The target is a STAS/SEC14 domain-containing protein from an Anaerolineae bacterium.

Target sequence: MAIQSDWLVPNTVILTRYSGAPTEEEILNNSDETIALIDSSDAPFVHVIVDSAEVTKSPPLSVTVKTAKASPRHQRAGWILTVGGQNALVQFATSIARQLLQVRTQNFDTIDDAIAYLKTVDETIDWSQIRTELIRS

Starting nanobody, numbered sequentially along the chain: EVQLQESGGGLVQAGGSLRLSCAASGSSLSIYNAGWYRQAPGKQREVVAVIFTDGSAQYVDSVKGRFTISRDNAKNTVYLQMNSLKPEDTAVYYCNVQRAGNPNIEEWGKGTLVTVSS

All structures and effects here are computed rather than measured, with each outcome drawn from a comparison of predicted interfaces.

Should I expect P103L/N104T to boost binding over the starting nanobody, the first reference?

No, expect a large decline. In the reference, these CDR3 residues meet a target strand: P103 rests on the target's N107 and nearby Q91, while N104 lies against Q106 and hydrogen-bonds to the N107 backbone. The variant cannot be placed reliably on the target. Losing proline's rigidity or asparagine's reach may be responsible, and the reference stays.

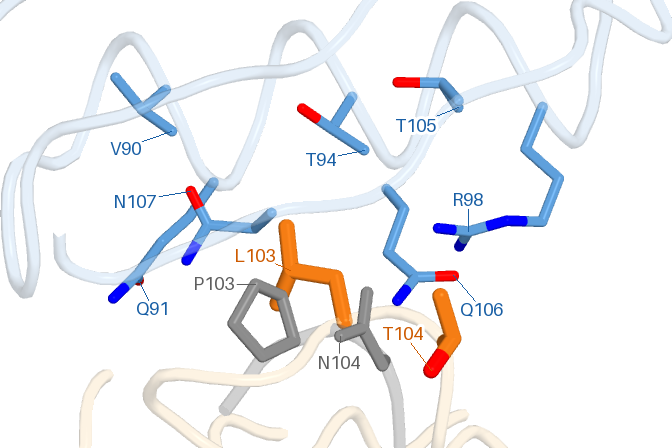
P103L/N104T is shown near the target's Q91, Q106 and N107, with old side chains gray, new ones orange and target residues blue. Each close-up shows one of several predicted models, with close polar atoms joined by dashes; a bond that most other predictions lack is treated as absent in the text.

How is A34V/F52P/Q58E expected to bind relative to the reference?

Binding is likely improved, and this becomes the reference. In CDR2, F52 covered the target's A88 and L89, whereas the smaller P52 keeps only A88. E58 retains glutamine's packing and backbone hydrogen bond at target L61 and adds L89. CDR1 position 34 only grazes target F92 either way, but neighboring N33 gains a hydrogen bond to target Q91. A smaller residue at 52 may let CDR2 settle better, though no edit is isolated.

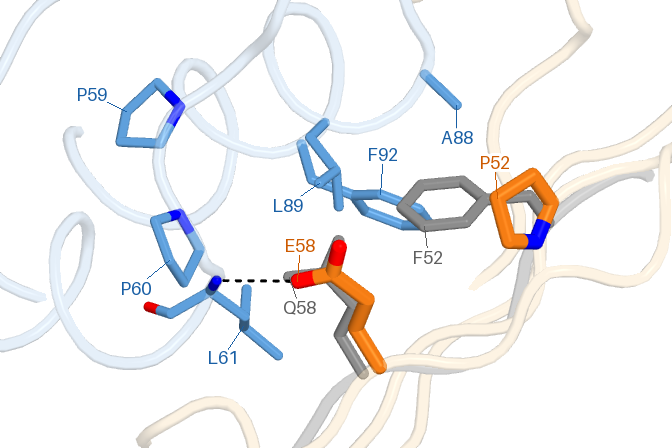
Q58E and F52P are shown with the target's L61, A88, L89 and F92.

Is N33F/G101S a gain, a loss or neutral for binding?

It is a large predicted loss. F33 lies against the target's Q91 and F92 but cannot make asparagine's hydrogen bond to Q91. In CDR3, S101 brushes target Q86 instead of Q91. The binder's A100 gains a backbone hydrogen bond to Q91, while its E58 loses target L89. An aromatic ring may be a poor substitute for a small polar group at 33.

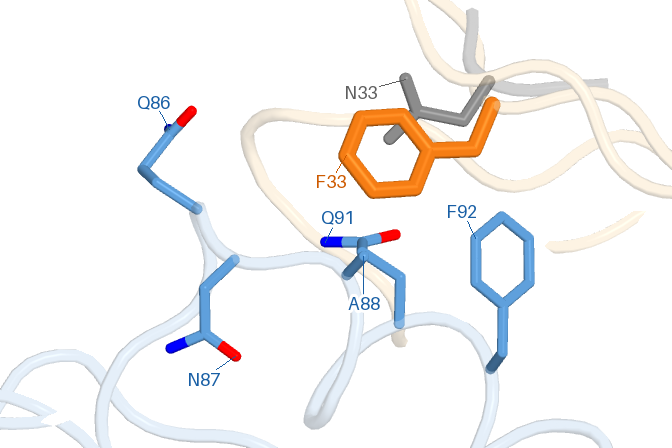
N33F is shown with the target's A88, Q91 and F92.

Should I expect N96L/G101Q/E106F to boost binding?

No, a steep decline is predicted. Among these CDR3 edits, L96 sits more firmly on target F92 and Q101 finds no lasting partner. F106 leans on target Q99, giving up glutamate's hydrogen bond to S95 and salt bridge to R98. The binder's Y37, V47 and V50 all add hydrophobic contacts, so extra packing apparently need not make up for lost polar bonds.

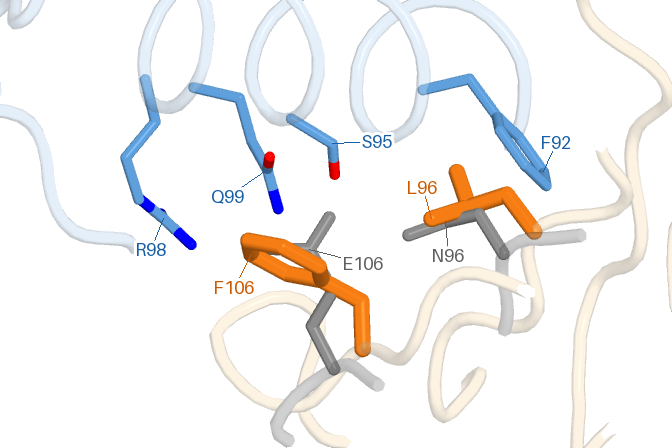
E106F and N96L are shown with the target's F92, S95, R98 and Q99.

What binding outcome is expected for V34A/I105R?

It is likely comparable to the reference, which is kept. Position 34 skims target F92 as either valine or alanine, and CDR3 position 105 has no consistent contact as isoleucine or arginine. Both seem tolerant, suggesting that A34V contributed little earlier.

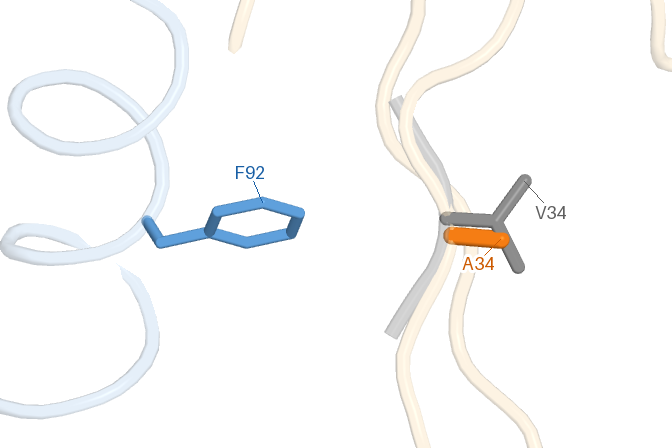
V34A is shown beside the target's F92.

Would you call V50I/P52M/N104L a gain, a loss or neutral?

The prediction is a loss. In CDR2, I50 adds target L89 to valine's contacts with L61 and F92, and M52 rests on A88 as proline did. L104 lies against target Q106, but the hydrogen bond to the N107 backbone disappears. Leucine has no polar group to offer that strand, which may outweigh the added packing.

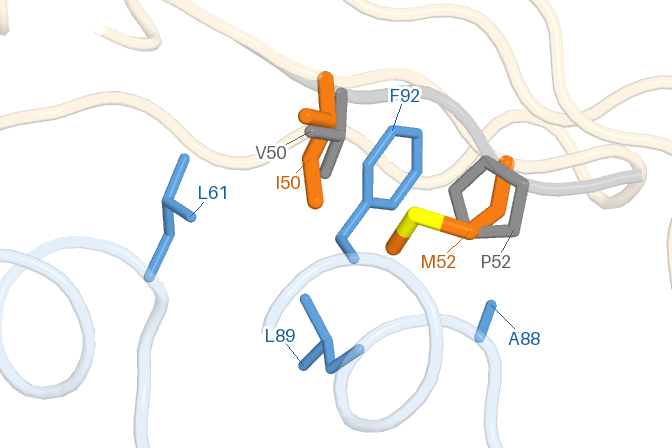
V50I and P52M are shown with the target's L61, A88, L89 and F92.

Is Y59W/N104D likely to boost binding?

No, expect a decline. D104 keeps the hydrogen bond to the target's N107 backbone, packs against Q106 and forms a salt bridge with R98. In CDR2, Y59 lightly touched target L61 and S62, and W59 brushes only L61. The binder's N33 loses its hydrogen bond to target Q91, but otherwise the contacts do little to explain the decline.

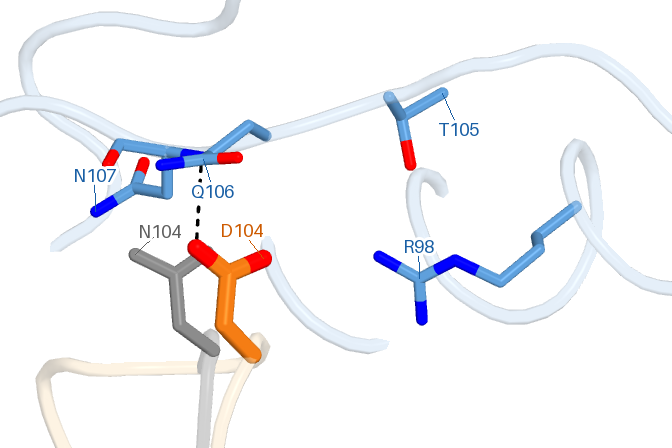
N104D is shown with the target's R98, Q106 and N107.

How should Q98V/E106V compare with the reference?

Binding is likely impaired. In CDR3, position 98 shifts its packing from target F92 to Q91. V106 can make neither the hydrogen bond to target S95 nor the salt bridge to R98, and hardly reaches the helix bearing them. The binder's E58 also loses target L89. These short nonpolar side chains appear to give too little in return.

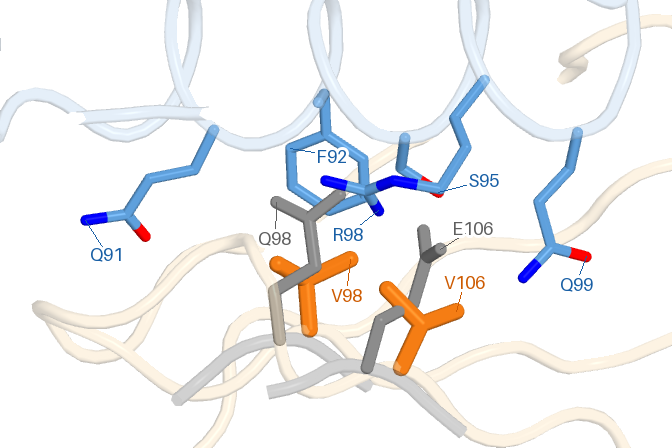
Q98V/E106V is shown with the target's Q91, F92, S95, R98 and Q99.

Does N33K/Y59W count as a gain, a loss or neutral?

It counts as a large predicted loss, with no dependable bound arrangement. N33 had hydrogen-bonded to target Q91 and rested on F92, while Y59 was peripheral. A long, charged lysine may fit badly beside that aromatic ring, although Y59W also appeared in the earlier Y59W/N104D decline and could share the blame.

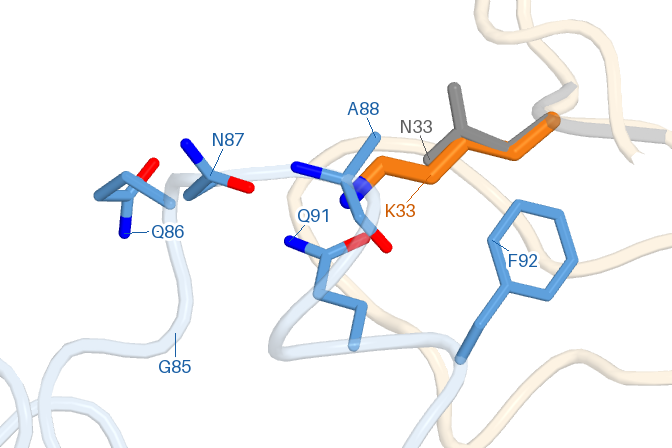
N33K, overlaid on the reference pose, is shown with the target's A88, Q91 and F92.

Should I expect Q98F/I105R/E106T to boost binding?

Yes, a boost is likely, and all three edits carry forward. F98 spreads across the target's Q91, F92 and S95, where glutamine packed only against F92. T106 trades the bonds to target S95 and R98 for packing and a hydrogen bond at Q99, while R105 makes no regular contact. The binder's N96 also bonds to Q99, and its framework residues Y37 and R45 reach target L100, though V47 leaves L61.

The salt bridge is therefore dispensable in this setting. Compared with the earlier valines, phenylalanine covers more of the helix and threonine offers a hydroxyl, either of which could explain the difference.

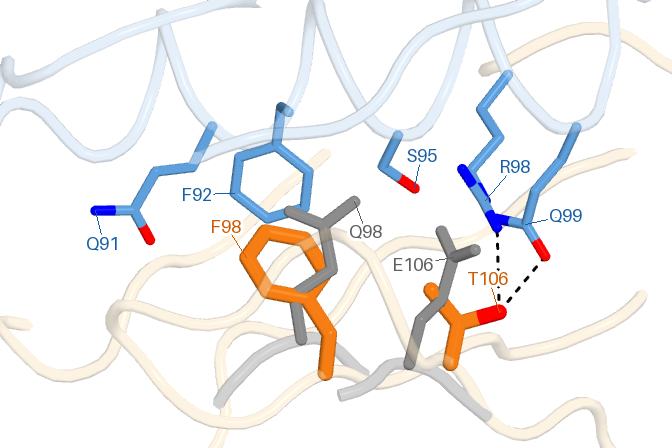
Q98F and E106T are shown with the target's Q91, F92, S95, R98 and Q99.

What is the expected effect of V50F/P52D/A100F on binding?

It is likely much impaired, and the modelled complex is uncertain. In the reference, V50 sits on the target's L61 and F92, P52 on A88 and F92, and CDR3's A100 just meets Q91. The phenylalanines could crowd the interface, while aspartate would bring charge to a nonpolar patch.

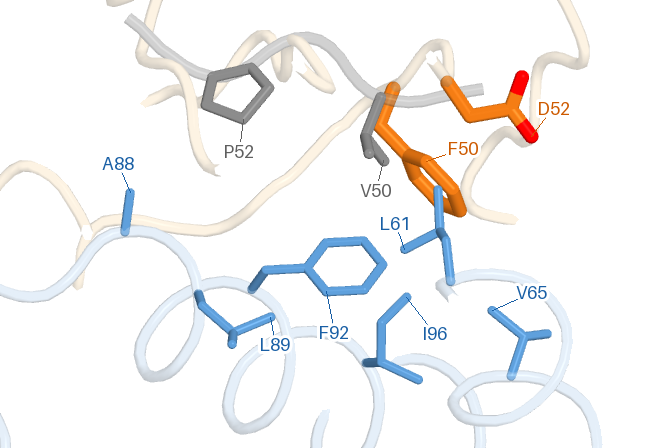
V50F and P52D are shown with the target's L61, A88, L89 and F92.

Is N33T/V50L/P52Y best labeled a gain, a loss or neutral?

A large loss is predicted, again without a trustworthy placement. All three original residues lie against target F92, and N33 also bonds to Q91. Reshaping them together, with larger side chains at 50 and 52, may spoil the fit around that ring.

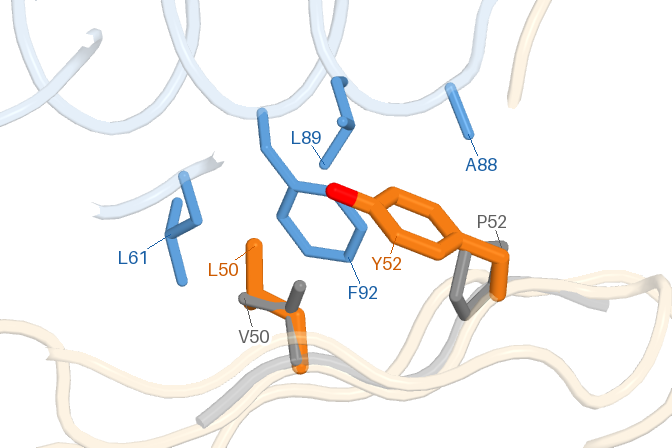
P52Y and V50L, overlaid on the reference pose, are shown with the target's L61, A88, L89 and F92.

Should I expect I31D/G101T to boost binding?

Yes, a large boost is likely, making this the reference. CDR1 position 31 has no stable contact before or after. T101 only brushes target Q86 and loses glycine's backbone hydrogen bond to Q91, but the binder's A100 takes up such a bond and packs against Q86. N104 adds a hydrogen bond to target R98, while N33 loses its bond to Q91 and F98 leaves S95.

Threonine may steady a favorable CDR3 shape. However, N33F/G101S produced the same A100 bond and fared badly, and an indirect effect of D31 remains possible.

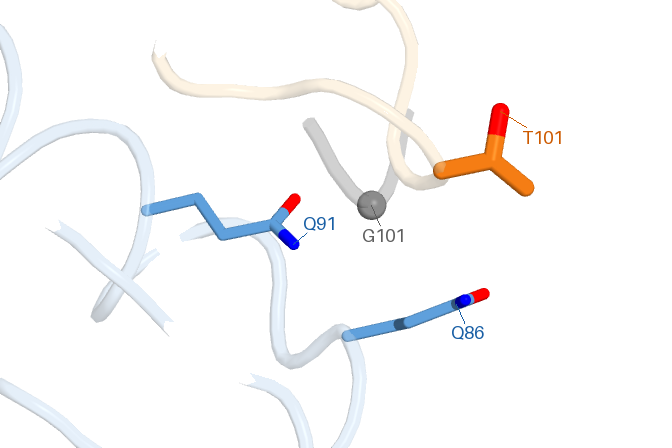
G101T is shown with the target's Q86 and Q91.

How is A100N/N104T expected to fare against the reference?

Binding is likely much impaired. N100 loses alanine's packing on target Q86 and its backbone hydrogen bond to Q91. T104 packs against the target's R98 and Q106 and keeps a hydrogen bond to Q106, but loses those to R98 and the N107 backbone. CDR3 seems to loosen at both sites.

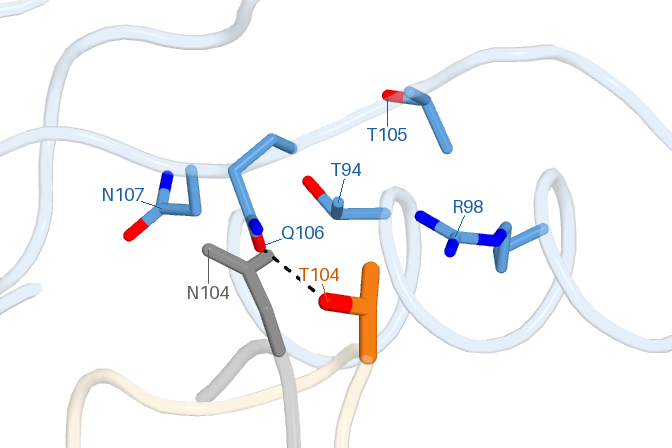
N104T is shown with the target's R98, Q106 and N107.

Is G35W/Y59N/A100I a gain, a loss or neutral?

It is a large predicted loss, with no convincing bound structure. G35 in CDR1 lay just at the edge of target F92, and Y59 grazed L61 and S62. A100 fitted against target Q86 and Q91. Tryptophan and isoleucine may need more room than those sites offer, though the cause is unresolved.

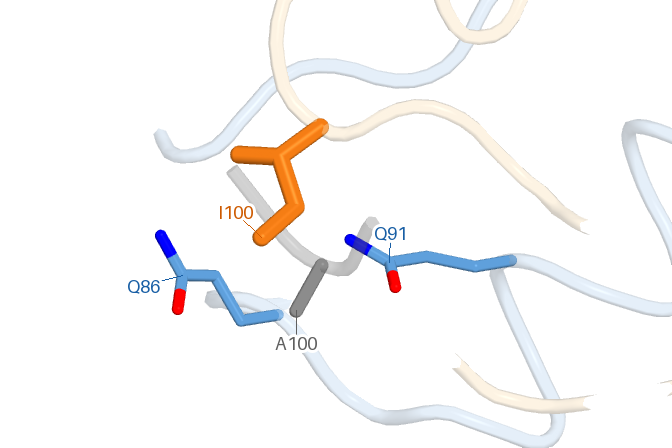
A100I, overlaid on the reference pose, is shown with the target's Q86 and Q91.

Is P52K/F98E/T106D likely to boost binding?

No, expect a sharp decline, with the binder's position left uncertain. Charges replace P52 and F98, which both lay on target F92, and T106, which bonded to Q99. Burying charged groups around an aromatic ring is usually costly and is a plausible explanation.

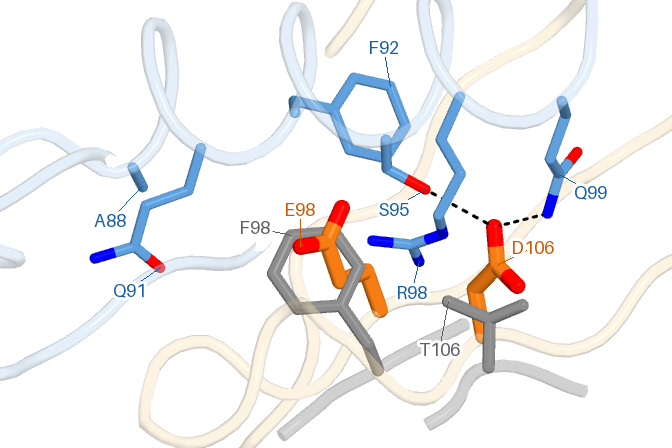
F98E and T106D are shown with the target's Q91, F92, R98 and Q99.

What binding outcome is expected for P52F/F98Q/T101G?

It is likely far below the reference. These edits restore starting residues. F52 recovers target L89 but leaves F92, and Q98 and G101 both hydrogen-bond to target Q91. The binder's Y37 gains target F92 and V47 regains L61, but N33 loses F92, E58 loses L89 and N96 loses its bond to Q99. This supports P52, F98 and T101 as a set, without ranking them.

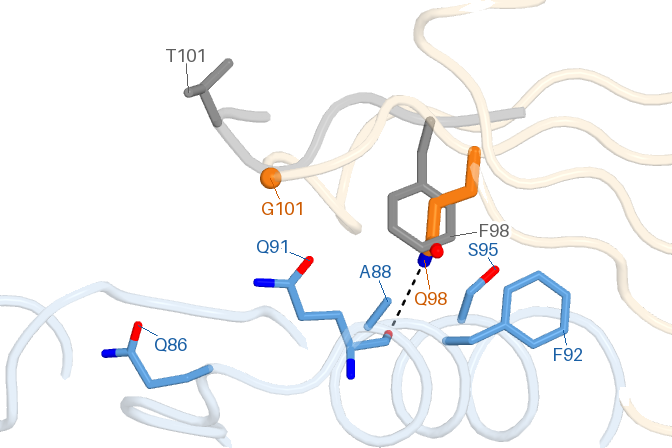
F98Q and T101G are shown with the target's Q86, Q91, F92 and S95.

The best design overall carries I31D/A34V/F52P/Q58E/Q98F/G101T/I105R/E106T. It has a confidently modelled interface and is predicted to bind far better than the start.

Final sequence: EVQLQESGGGLVQAGGSLRLSCAASGSSLSDYNVGWYRQAPGKQREVVAVIPTDGSAEYVDSVKGRFTISRDNAKNTVYLQMNSLKPEDTAVYYCNVFRATNPNRTEWGKGTLVTVSS

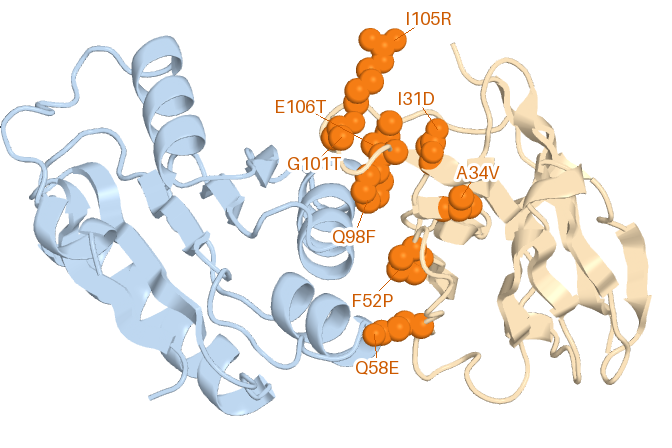
The final complex shows the target in pale blue, the binder in pale orange and side chains that differ from the start as orange spheres.

The predictions favor a close fit over the target's hydrophobic helical face. Target F92 is central, surrounded by a compact polar N33, small nonpolar V50 and P52, and aromatic F98 from the binder. E58 covers the target's L61 and L89 and bonds to the L61 backbone, while framework residues Y37, R45, V47 and W108 cover target I96 and L100.

Around that core, the models favor modest side chains and hydrogen bonds. A small A100, with T101 beside it, meets the target's Q86 and Q91. P103 and the amide of N104 engage the target's Q106 and N107, with N104 also bonding to R98. Neutral polar N96 and T106 join W108 in bonding to target Q99.

The predictions disfavor added bulk at binder positions 33, 35, 50, 52 and 100, charges near target F92, and replacing N104 or Y59. Because every trial combines edits, these preferences are inferences from combinations.